The target is a cupin type-2 domain-containing protein from Bacillaceae: MDVKKASIKKGVGGKFEEVIKELLPAYTGYVEVQHDIAFQTHPSHTHPTDEILHILEGSIYFTVERDTVLCQAGDRIHLPKQTVHSSKAGPDGCTYVISILK

The starting binder is a nanobody (VHH): QWQLVESGGGLVQAGGSLRLSCTASGFTFPINLMGWYRQTAGNEREWVAAILSSGSDDYADSVKGRFTISRDNAKNTVYLQMNSLKPEDTAVYYCAAVTQDPENPNEYKLYWGQGTPVTVSS

The predicted pose of the binder on its target:
């Protein structure tokens, strides 16, 4: 039995509108843009939906369960529903798009 | 109140052409991109083509080379020229626009038109 796992794809790249075009889910029809200041944290939590995060500017230390990866501009995170995660923005903060999948 | 109004659908023989249009009005924020999706009964809407505010266009592989998206900024209108139509292009075609939600400005949403049916007979 295969279980979906979080994954990080490095260097996907793309400008804002290109990323939005690619990541807008057909059903919900929205994405969010988040602007974390330097070293801003989001404590451990889960979401009831699948999400894709795409880093536009800066960097973020992204932790899934116990594994932490530094994500930089152009990197993309696939986060299955109910996956425990936390984050800490890097020294220049982080701007990223969140696409909420159903 | 915003509107997306499609026209140009209809019945056409395989190998034929149709031109769809969609006019946007009443949106609070500038439209970041416009495009077309299509839907067959019992399936999810699938992306067909998009044109960005930069003028850059892109197409689904299934229509690349046959469909062309363009826009007229003065009329706030996007067009889809559909050539070499195949029976598998039969669907309801929806105009879509992406812009910020006035109530939640961090959110960018797809806004949909009413749909215009296209039938390609074999």
């Amino acid at each position: 039995m295969d279980v979906k796992k979080a994954s990080i794809k490095k260097g996907v790249g793309g400008k804002f509108e290109e990323v939005i075009k690619e990541l807008l889910p057909a059903y919900t029809g929205y994405v969010e843009v988040q602007h974390d200041i330097a070293f801003q944290t989001h404590p451990s939590h889960t979401h009831p939906t699948d999400e894709i995060l795409h880093i536009l500017e800066g960097s973020i230390y992204f932790t899934v369960e116990r594994d932490t990866v530094l994500c930089q501009a152009g990197d993309r995170i696939h986060l299955p529903k109910q996956t425990v995660h936390s984050s800490k923005a890097g020294p220049d903060g982080c701007t990223y798009v969140i696409s909420i999948l159903k | 109140q915003w509107q997306l109004v499609e026209s140009g659908g209809g019945l056409v023989q395989a190998g034929g052409s149709l031109r769809l249009s969609c006019t946007a009005s009443g949106f609070t924020f500038p439209i970041n991109l416009m495009g077309w999706y299509r839907q067959t009964a019992g399936n999810e809407r699938e992306w067909v083509a998009a044109i960005l505010s930069s003028g850059s266009d892109d197409y689904a592989d299934s229509v690349k080379g046959r469909f062309t998206i363009s826009r007229d900024n003065a009329k706030n209108t996007v067009y889809l020229q559909m050539n070499s139509l195949k029976p598998e292009d039969t669907a309801v075609y929806y105009c879509a626009a992406v812009t910020q939600d006035p109530e939640n400005p961090n959110e960018y949403k797809l806004y949909w038109g009413q749909g215009t049916p296209v039938t390609v007979s074999s």

The target site has a helical part, including F16, E17, E18, I20 and K21, and a strand carrying Y30 to V33, with loop residues such as L24 and G29 between them. At the start, the binder's CDR1 (N32, L33) and CDR2 (A50, L52, S53, D58) face target E17 and K21, while CDR3 residues 106 to 110 run alongside the strand. Numbering is sequential along each chain, rather than following an antibody scheme.

All structures and binding outcomes here are computed, not measured. Each round makes one or more swaps in the parent sequence, meaning the best binder so far, and is judged against it.

Round 1. What happens when E107->I replaces an acidic CDR3 side chain with a hydrophobic one?

Result: A large predicted gain, and the swap enters the parent sequence. Both side chains lie against target Y30 and E32, so the partners stay the same. Isoleucine probably suits the tyrosine ring better, and it removes a negative charge from beside the acidic E32.

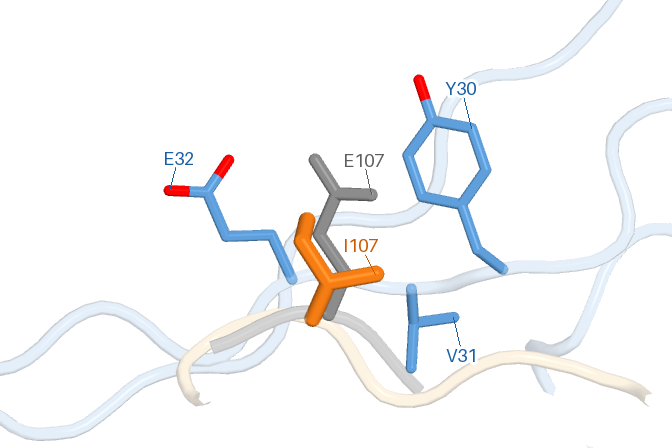
E107->I beside target Y30, V31 and E32, with the old side chain in gray, the new one in orange and target residues in blue. The close-ups each come from a single predicted structure, whose polar contacts are dashed; the description keeps to bonds found in a majority of the models.

Round 2. How does D58->S, in CDR2, affect the design?

Result: The swap is predicted to be tolerated, with no clear change, and the parent sequence stays. Aspartate forms a salt bridge with target K21, which serine only grazes, and binder Y108 also loses contact with target I20. The salt bridge seems to contribute little here.

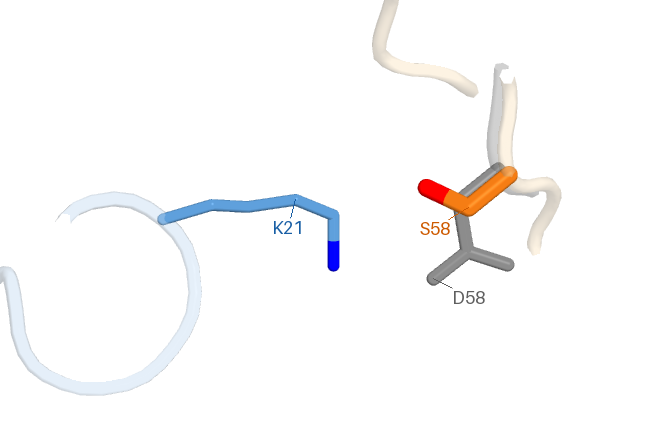
D58->S shown with target K21.

Round 3. What follows from Y108->M, which trades a CDR3 ring for a flexible chain?

Result: This is expected to reduce affinity sharply, and it is dropped. Tyrosine rests against target F16, I20 and V33 while its backbone hydrogen-bonds to that of V31. The variant cannot be placed reliably, which suggests that methionine is a poor substitute for a ring spanning helix and strand.

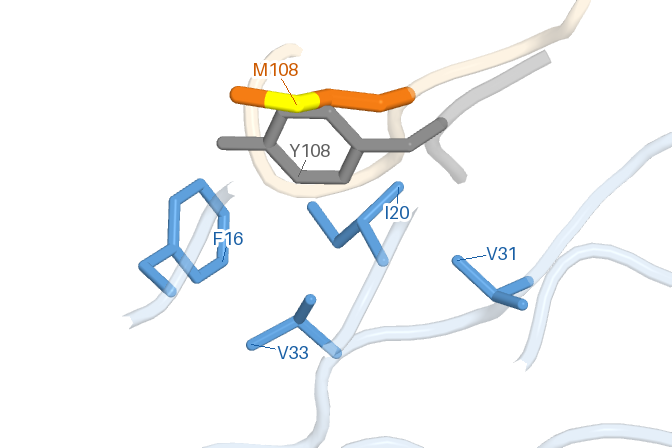
Y108->M laid onto the parent's pose, with target F16, I20, V31 and V33.

Round 4. How does L52->H/Y108->F/L110->W fare, altering CDR2 and CDR3 together?

Result: A large predicted loss, so none of the swaps is kept. In the parent, L52 touches target E17 and E18, Y108 spans helix and strand, and L110 lies on target L24 and G29. The variant has no dependable binding geometry, and this round cannot separate the effects of the histidine, the missing hydroxyl and the bulky tryptophan.

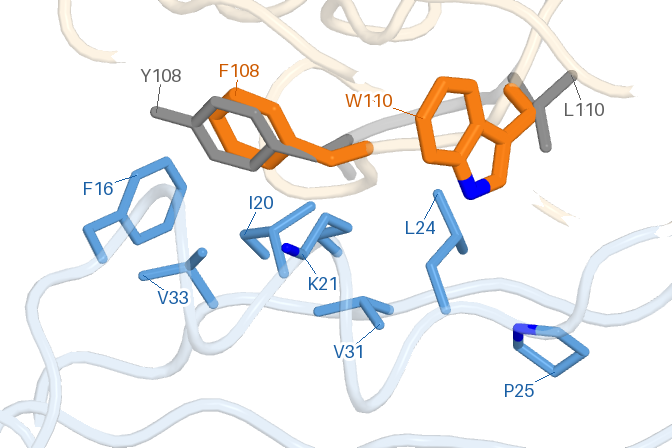
Y108->F/L110->W among target F16, I20, K21, L24, P25, V31 and V33.

Round 5. What does a positive charge in CDR2, through S53->K, do?

Result: The modelled interface deteriorates, and serine stays. S53 hydrogen-bonds to target E17 through both backbone and side chain, whereas lysine hardly meets it. An opposite charge apparently cannot replace those short, directional bonds.

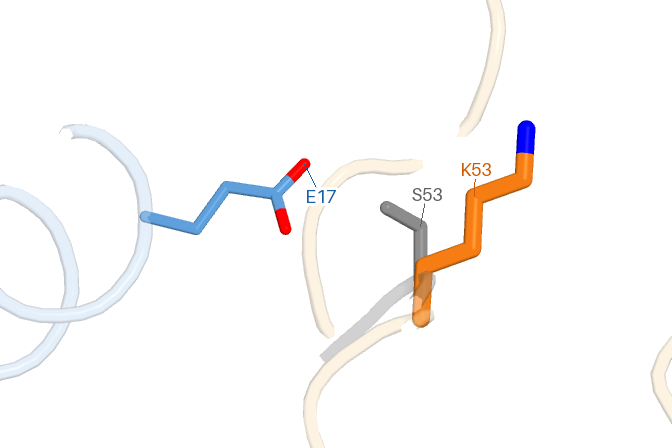
S53->K next to target E17.

Round 6. What comes of placing an aromatic ring in CDR2 with L52->Y?

Result: The swap is expected to enhance affinity and is carried forward. Tyrosine keeps leucine's contacts with target E17 and E18 and extends to K21, which binder W47 now touches too. Broader coverage of the helix may account for the gain.

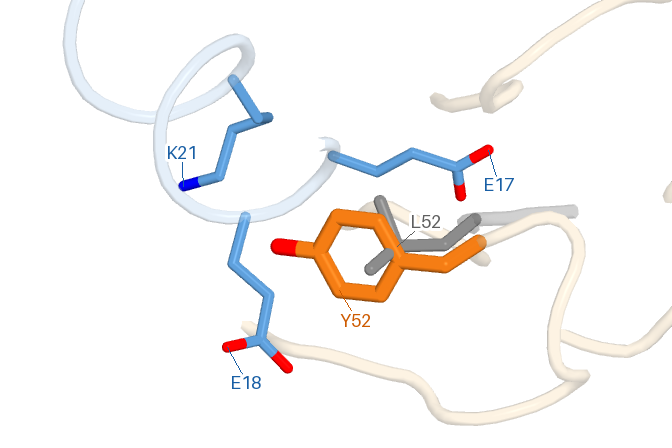
L52->Y with target E17, E18 and K21.

Round 7. How does the design respond to D58->L, a hydrophobic swap in CDR2?

Result: It is predicted to be severely damaging and is set aside. In this parent, aspartate only brushes target K21, and leucine makes no lasting contact with the target. So small a change in contacts does not explain the size of the loss.

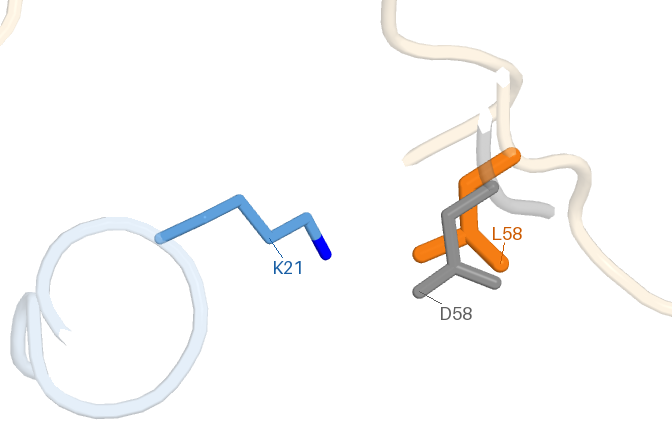
D58->L and target K21.

Round 8. What is the effect of enlarging a CDR1 side chain with L33->Y?

Result: Predicted affinity is essentially unchanged, and the parent sequence keeps leucine. Either residue lies against target K21, so this version of the interface seems to have room for the ring without profiting from it.

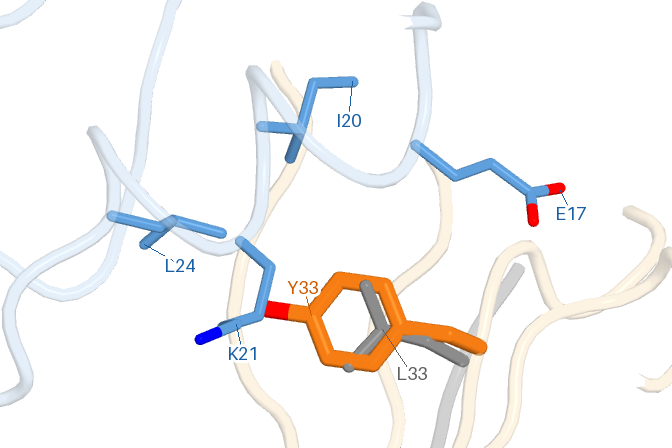
L33->Y with target E17, I20, K21 and L24.

Round 9. What happens when CDR2 receives A50->Y/Y52->R/S53->N?

Result: The modelled interface deteriorates greatly, and the set is discarded. Y50 presses on target K21, which alanine scarcely reaches, but R52 retains only E17 of tyrosine's three target partners, and N53 loses serine's hydrogen bonds to E17. Binder L33 also replaces N32 in packing against that glutamate. The lost bonds are a plausible contributor, given round 5, but no swap is isolated here.

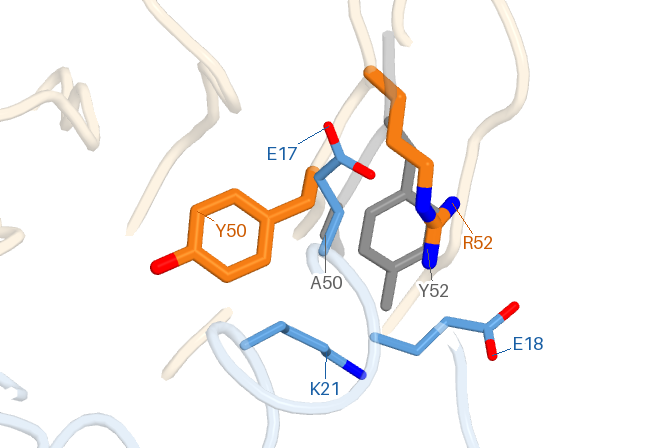
A50->Y/Y52->R beside target E17, E18 and K21.

Round 10. How does a smaller, more polar ring fare in Y52->H?

Result: A steep predicted loss leaves tyrosine in place. Y52 covers target E17, E18 and K21, while the histidine variant has no trustworthy placement on the target. Histidine may pack poorly on the carbon stems of these charged residues, although there are no reliable contacts to confirm it.

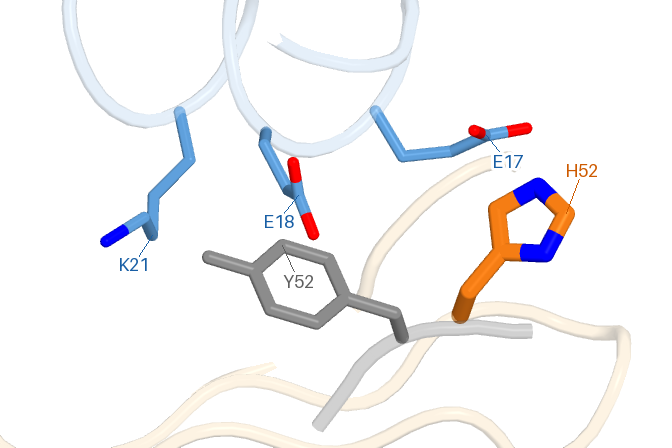
Y52->H with target E17, E18 and K21.

Round 11. What does L33->K, which puts a charge into CDR1, bring?

Result: Affinity is expected to fall sharply, so the swap is not kept. Leucine sits against target K21, and with lysine the binding arrangement becomes uncertain. A likely cause is the replacement of a nonpolar contact by a positive charge next to another lysine.

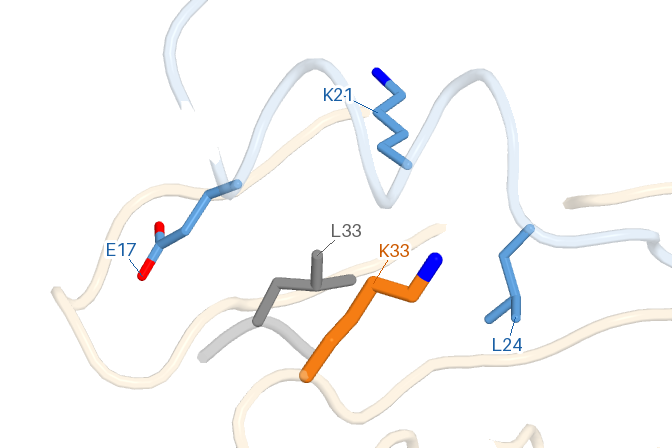
L33->K near target E17, K21 and L24.

Round 12. How does the CDR2 combination Y52->T/D57->P/D58->S perform?

Result: The modelled interface improves, and all three swaps join the parent sequence. T52 touches only target E17, P57 has no persistent target contact, and S58 both hydrogen-bonds to and lies against target K21. Binder L33 gains target E17 and I20, and binder A50 settles on K21, while binder W47 and V98 lose K21 and L24 respectively. CDR1 and CDR2 may be reseating on the helix. The credit belongs to the set, especially as D58->S alone is neutral in an earlier parent.

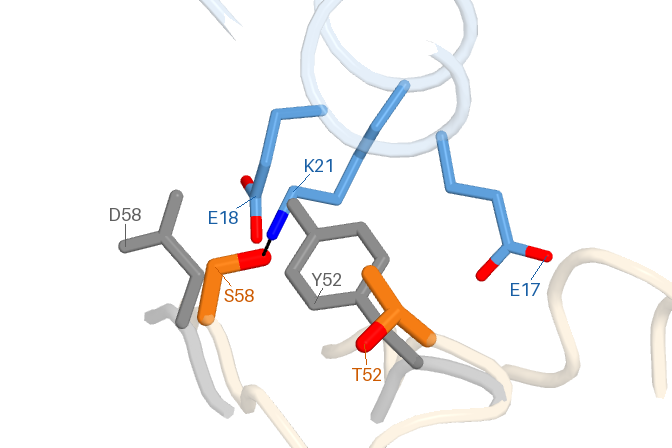
Y52->T/D58->S with target E17, E18 and K21.

Round 13. What happens with a polar amide in CDR1, through L33->N?

Result: The swap is predicted to be damaging and is left out. Asparagine touches target E17 and hydrogen-bonds to its backbone, but gives up leucine's contacts with I20 and K21. Binder Y37, E44 and V98 pick up target A26, Y27 and L24 respectively, apparently without making up for the lost helix packing.

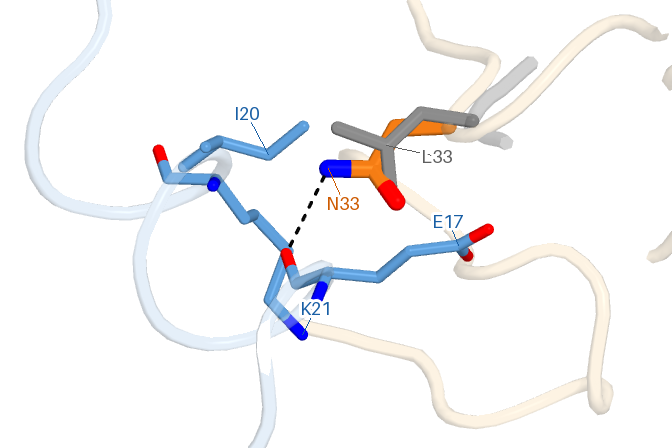
L33->N beside target E17, I20 and K21.

Round 14. What is the effect of removing a methyl group in CDR3 with T99->S?

Result: The prediction is about level, and the parent sequence is unchanged. Neither threonine nor serine is in steady contact with the target, which fits a neutral outcome for so conservative a swap.

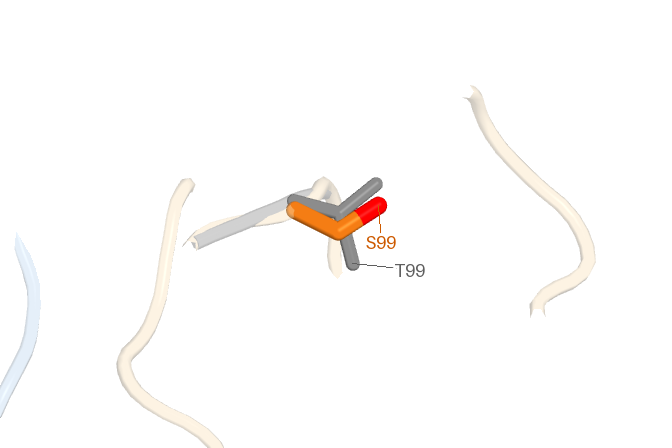
T99->S, with no target residue near enough to be drawn.

Round 15. How does L33->Y fare in the present parent sequence?

Result: This time it brings a large predicted loss, and leucine remains. Tyrosine holds target I20 and K21 but not E17. Binder N32 loses its hydrogen bond to E17, binder K109 leaves target Y30, and binder L110 loses its backbone bond to target G29. The ring tolerated in round 8 seems not to fit alongside the altered CDR2, a reminder that a swap's effect depends on its background.

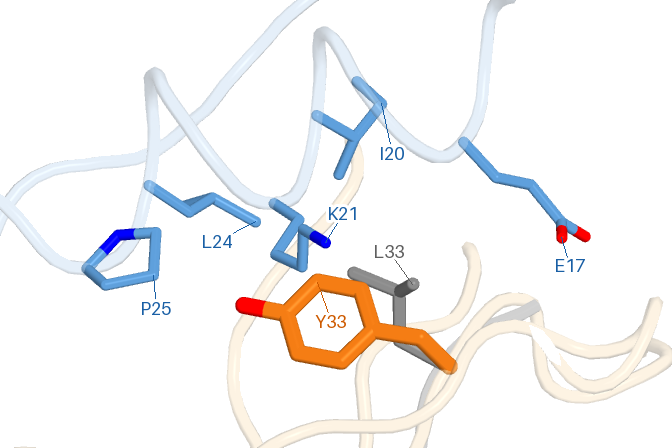
L33->Y among target E17, I20, K21, L24 and P25.

Round 16. What follows from P57->G/N106->T/L110->F, spread over CDR2 and CDR3?

Result: The combination is expected to reduce affinity and is not adopted. G57 just skims target K21, and T106 keeps the backbone bond to target V33 while adding a hydrogen bond to E32. F110 touches target L24 and Y27 but loses both packing and backbone pairing with G29. Elsewhere, binder T52 gains target K21, binder V98 gains L24, and binder L33 loses E17. Separation from G29 could be the cost, though the swaps are not tested individually.

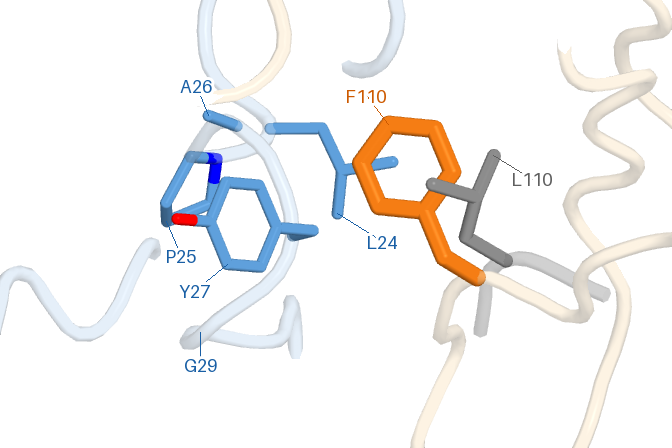
L110->F with target L24, P25, A26, Y27 and G29.

Round 17. What happens when L110->G removes a CDR3 side chain altogether?

Result: The modelled interface deteriorates markedly, so leucine is retained. Glycine preserves the backbone bond to target G29 but loses the packing against L24 and G29. The side chain itself therefore appears to matter, and glycine's flexibility may add to the penalty.

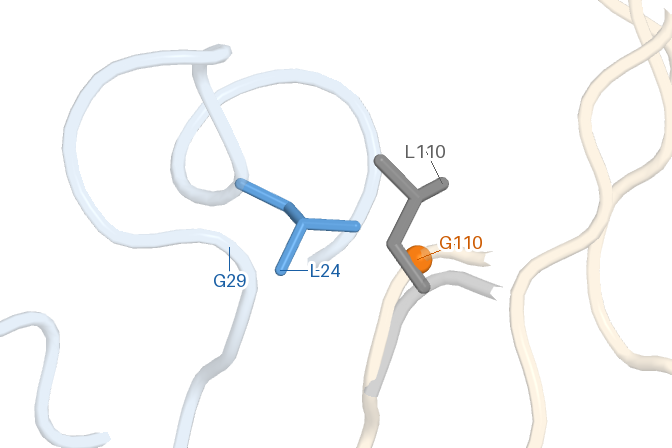
L110->G beside target L24 and G29.

Round 18. How does a shorter hydrophobic residue do in L33->V?

Result: A predicted loss, and the parent sequence stands. Of leucine's target partners E17, I20 and K21, valine keeps only K21. Binder T52 and S56 gain contacts with K21, and binder Y37 bonds to the backbone of target P25, but binder K109 and L110 release target Y30 and G29. As in round 15, a change at position 33 seems to disturb the seating of CDR3.

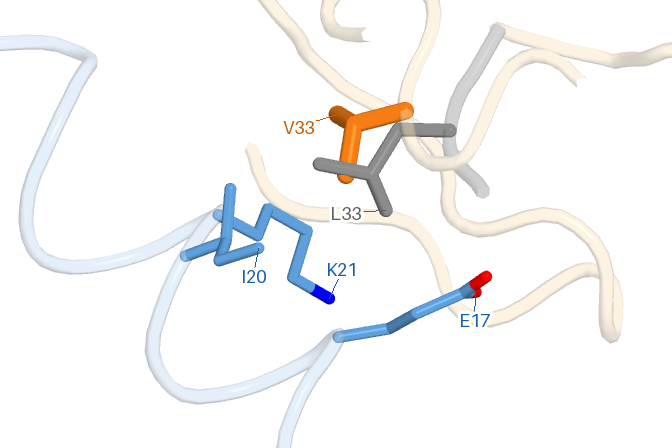
L33->V with target E17, I20 and K21.

Round 19. What does an aromatic residue bring to CDR3 in I107->Y?

Result: Tyrosine is predicted to be tolerated, with no clear advantage, so isoleucine stays. Both rest on target Y30 and E32. Their similar showing suggests that an uncharged packing surface matters more here than its exact shape.

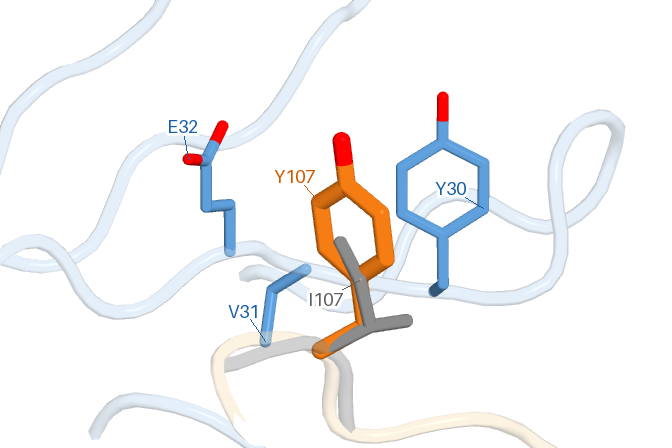
I107->Y alongside target Y30, V31 and E32.

The best design overall carries L52->T/D57->P/D58->S/E107->I relative to the start, a large predicted gain with a confidently modelled interface: QWQLVESGGGLVQAGGSLRLSCTASGFTFPINLMGWYRQTAGNEREWVAAITSSGSPSYADSVKGRFTISRDNAKNTVYLQMNSLKPEDTAVYYCAAVTQDPENPNIYKLYWGQGTPVTVSS

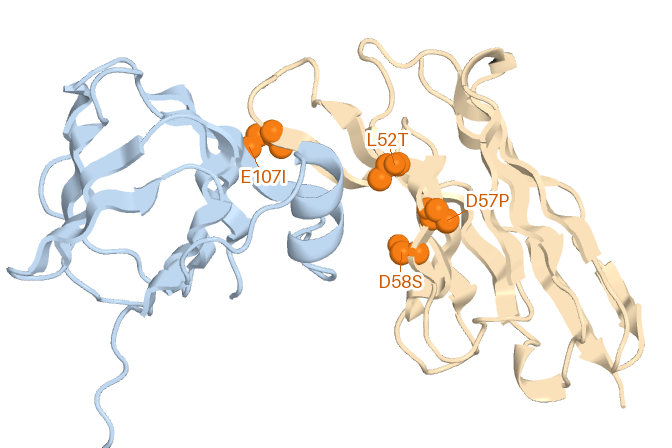
The whole final complex, with the target in pale blue, the binder in pale orange and side chains that differ from the start as orange spheres.

Along the target's strand and adjoining loop, the predictions favor a CDR3 that pairs backbone to backbone, with binder positions 106, 108 and 110 bonding to target V33, V31 and G29. They prefer an uncharged packing residue, isoleucine or tyrosine, to glutamate at 107, over target Y30 and E32. They also favor tyrosine at 108, against target F16, I20 and V33, and leucine at 110, against target L24. Methionine at 108 and glycine at 110 each carry a large predicted cost.

On the helix, the predictions favor leucine at binder position 33, spanning target E17, I20 and K21. Valine, asparagine and lysine all fare worse there, and tyrosine is neutral at best. Small polar residues suit the helix's charged side chains: binder N32 and S53 hydrogen-bond to target E17, S56 to E18 and S58 to K21. At position 52, tyrosine is advantageous as a single swap, and threonine does better still in the company of P57 and S58. In CDR2, the predictions argue against histidine at 52, lysine at 53 and leucine at 58.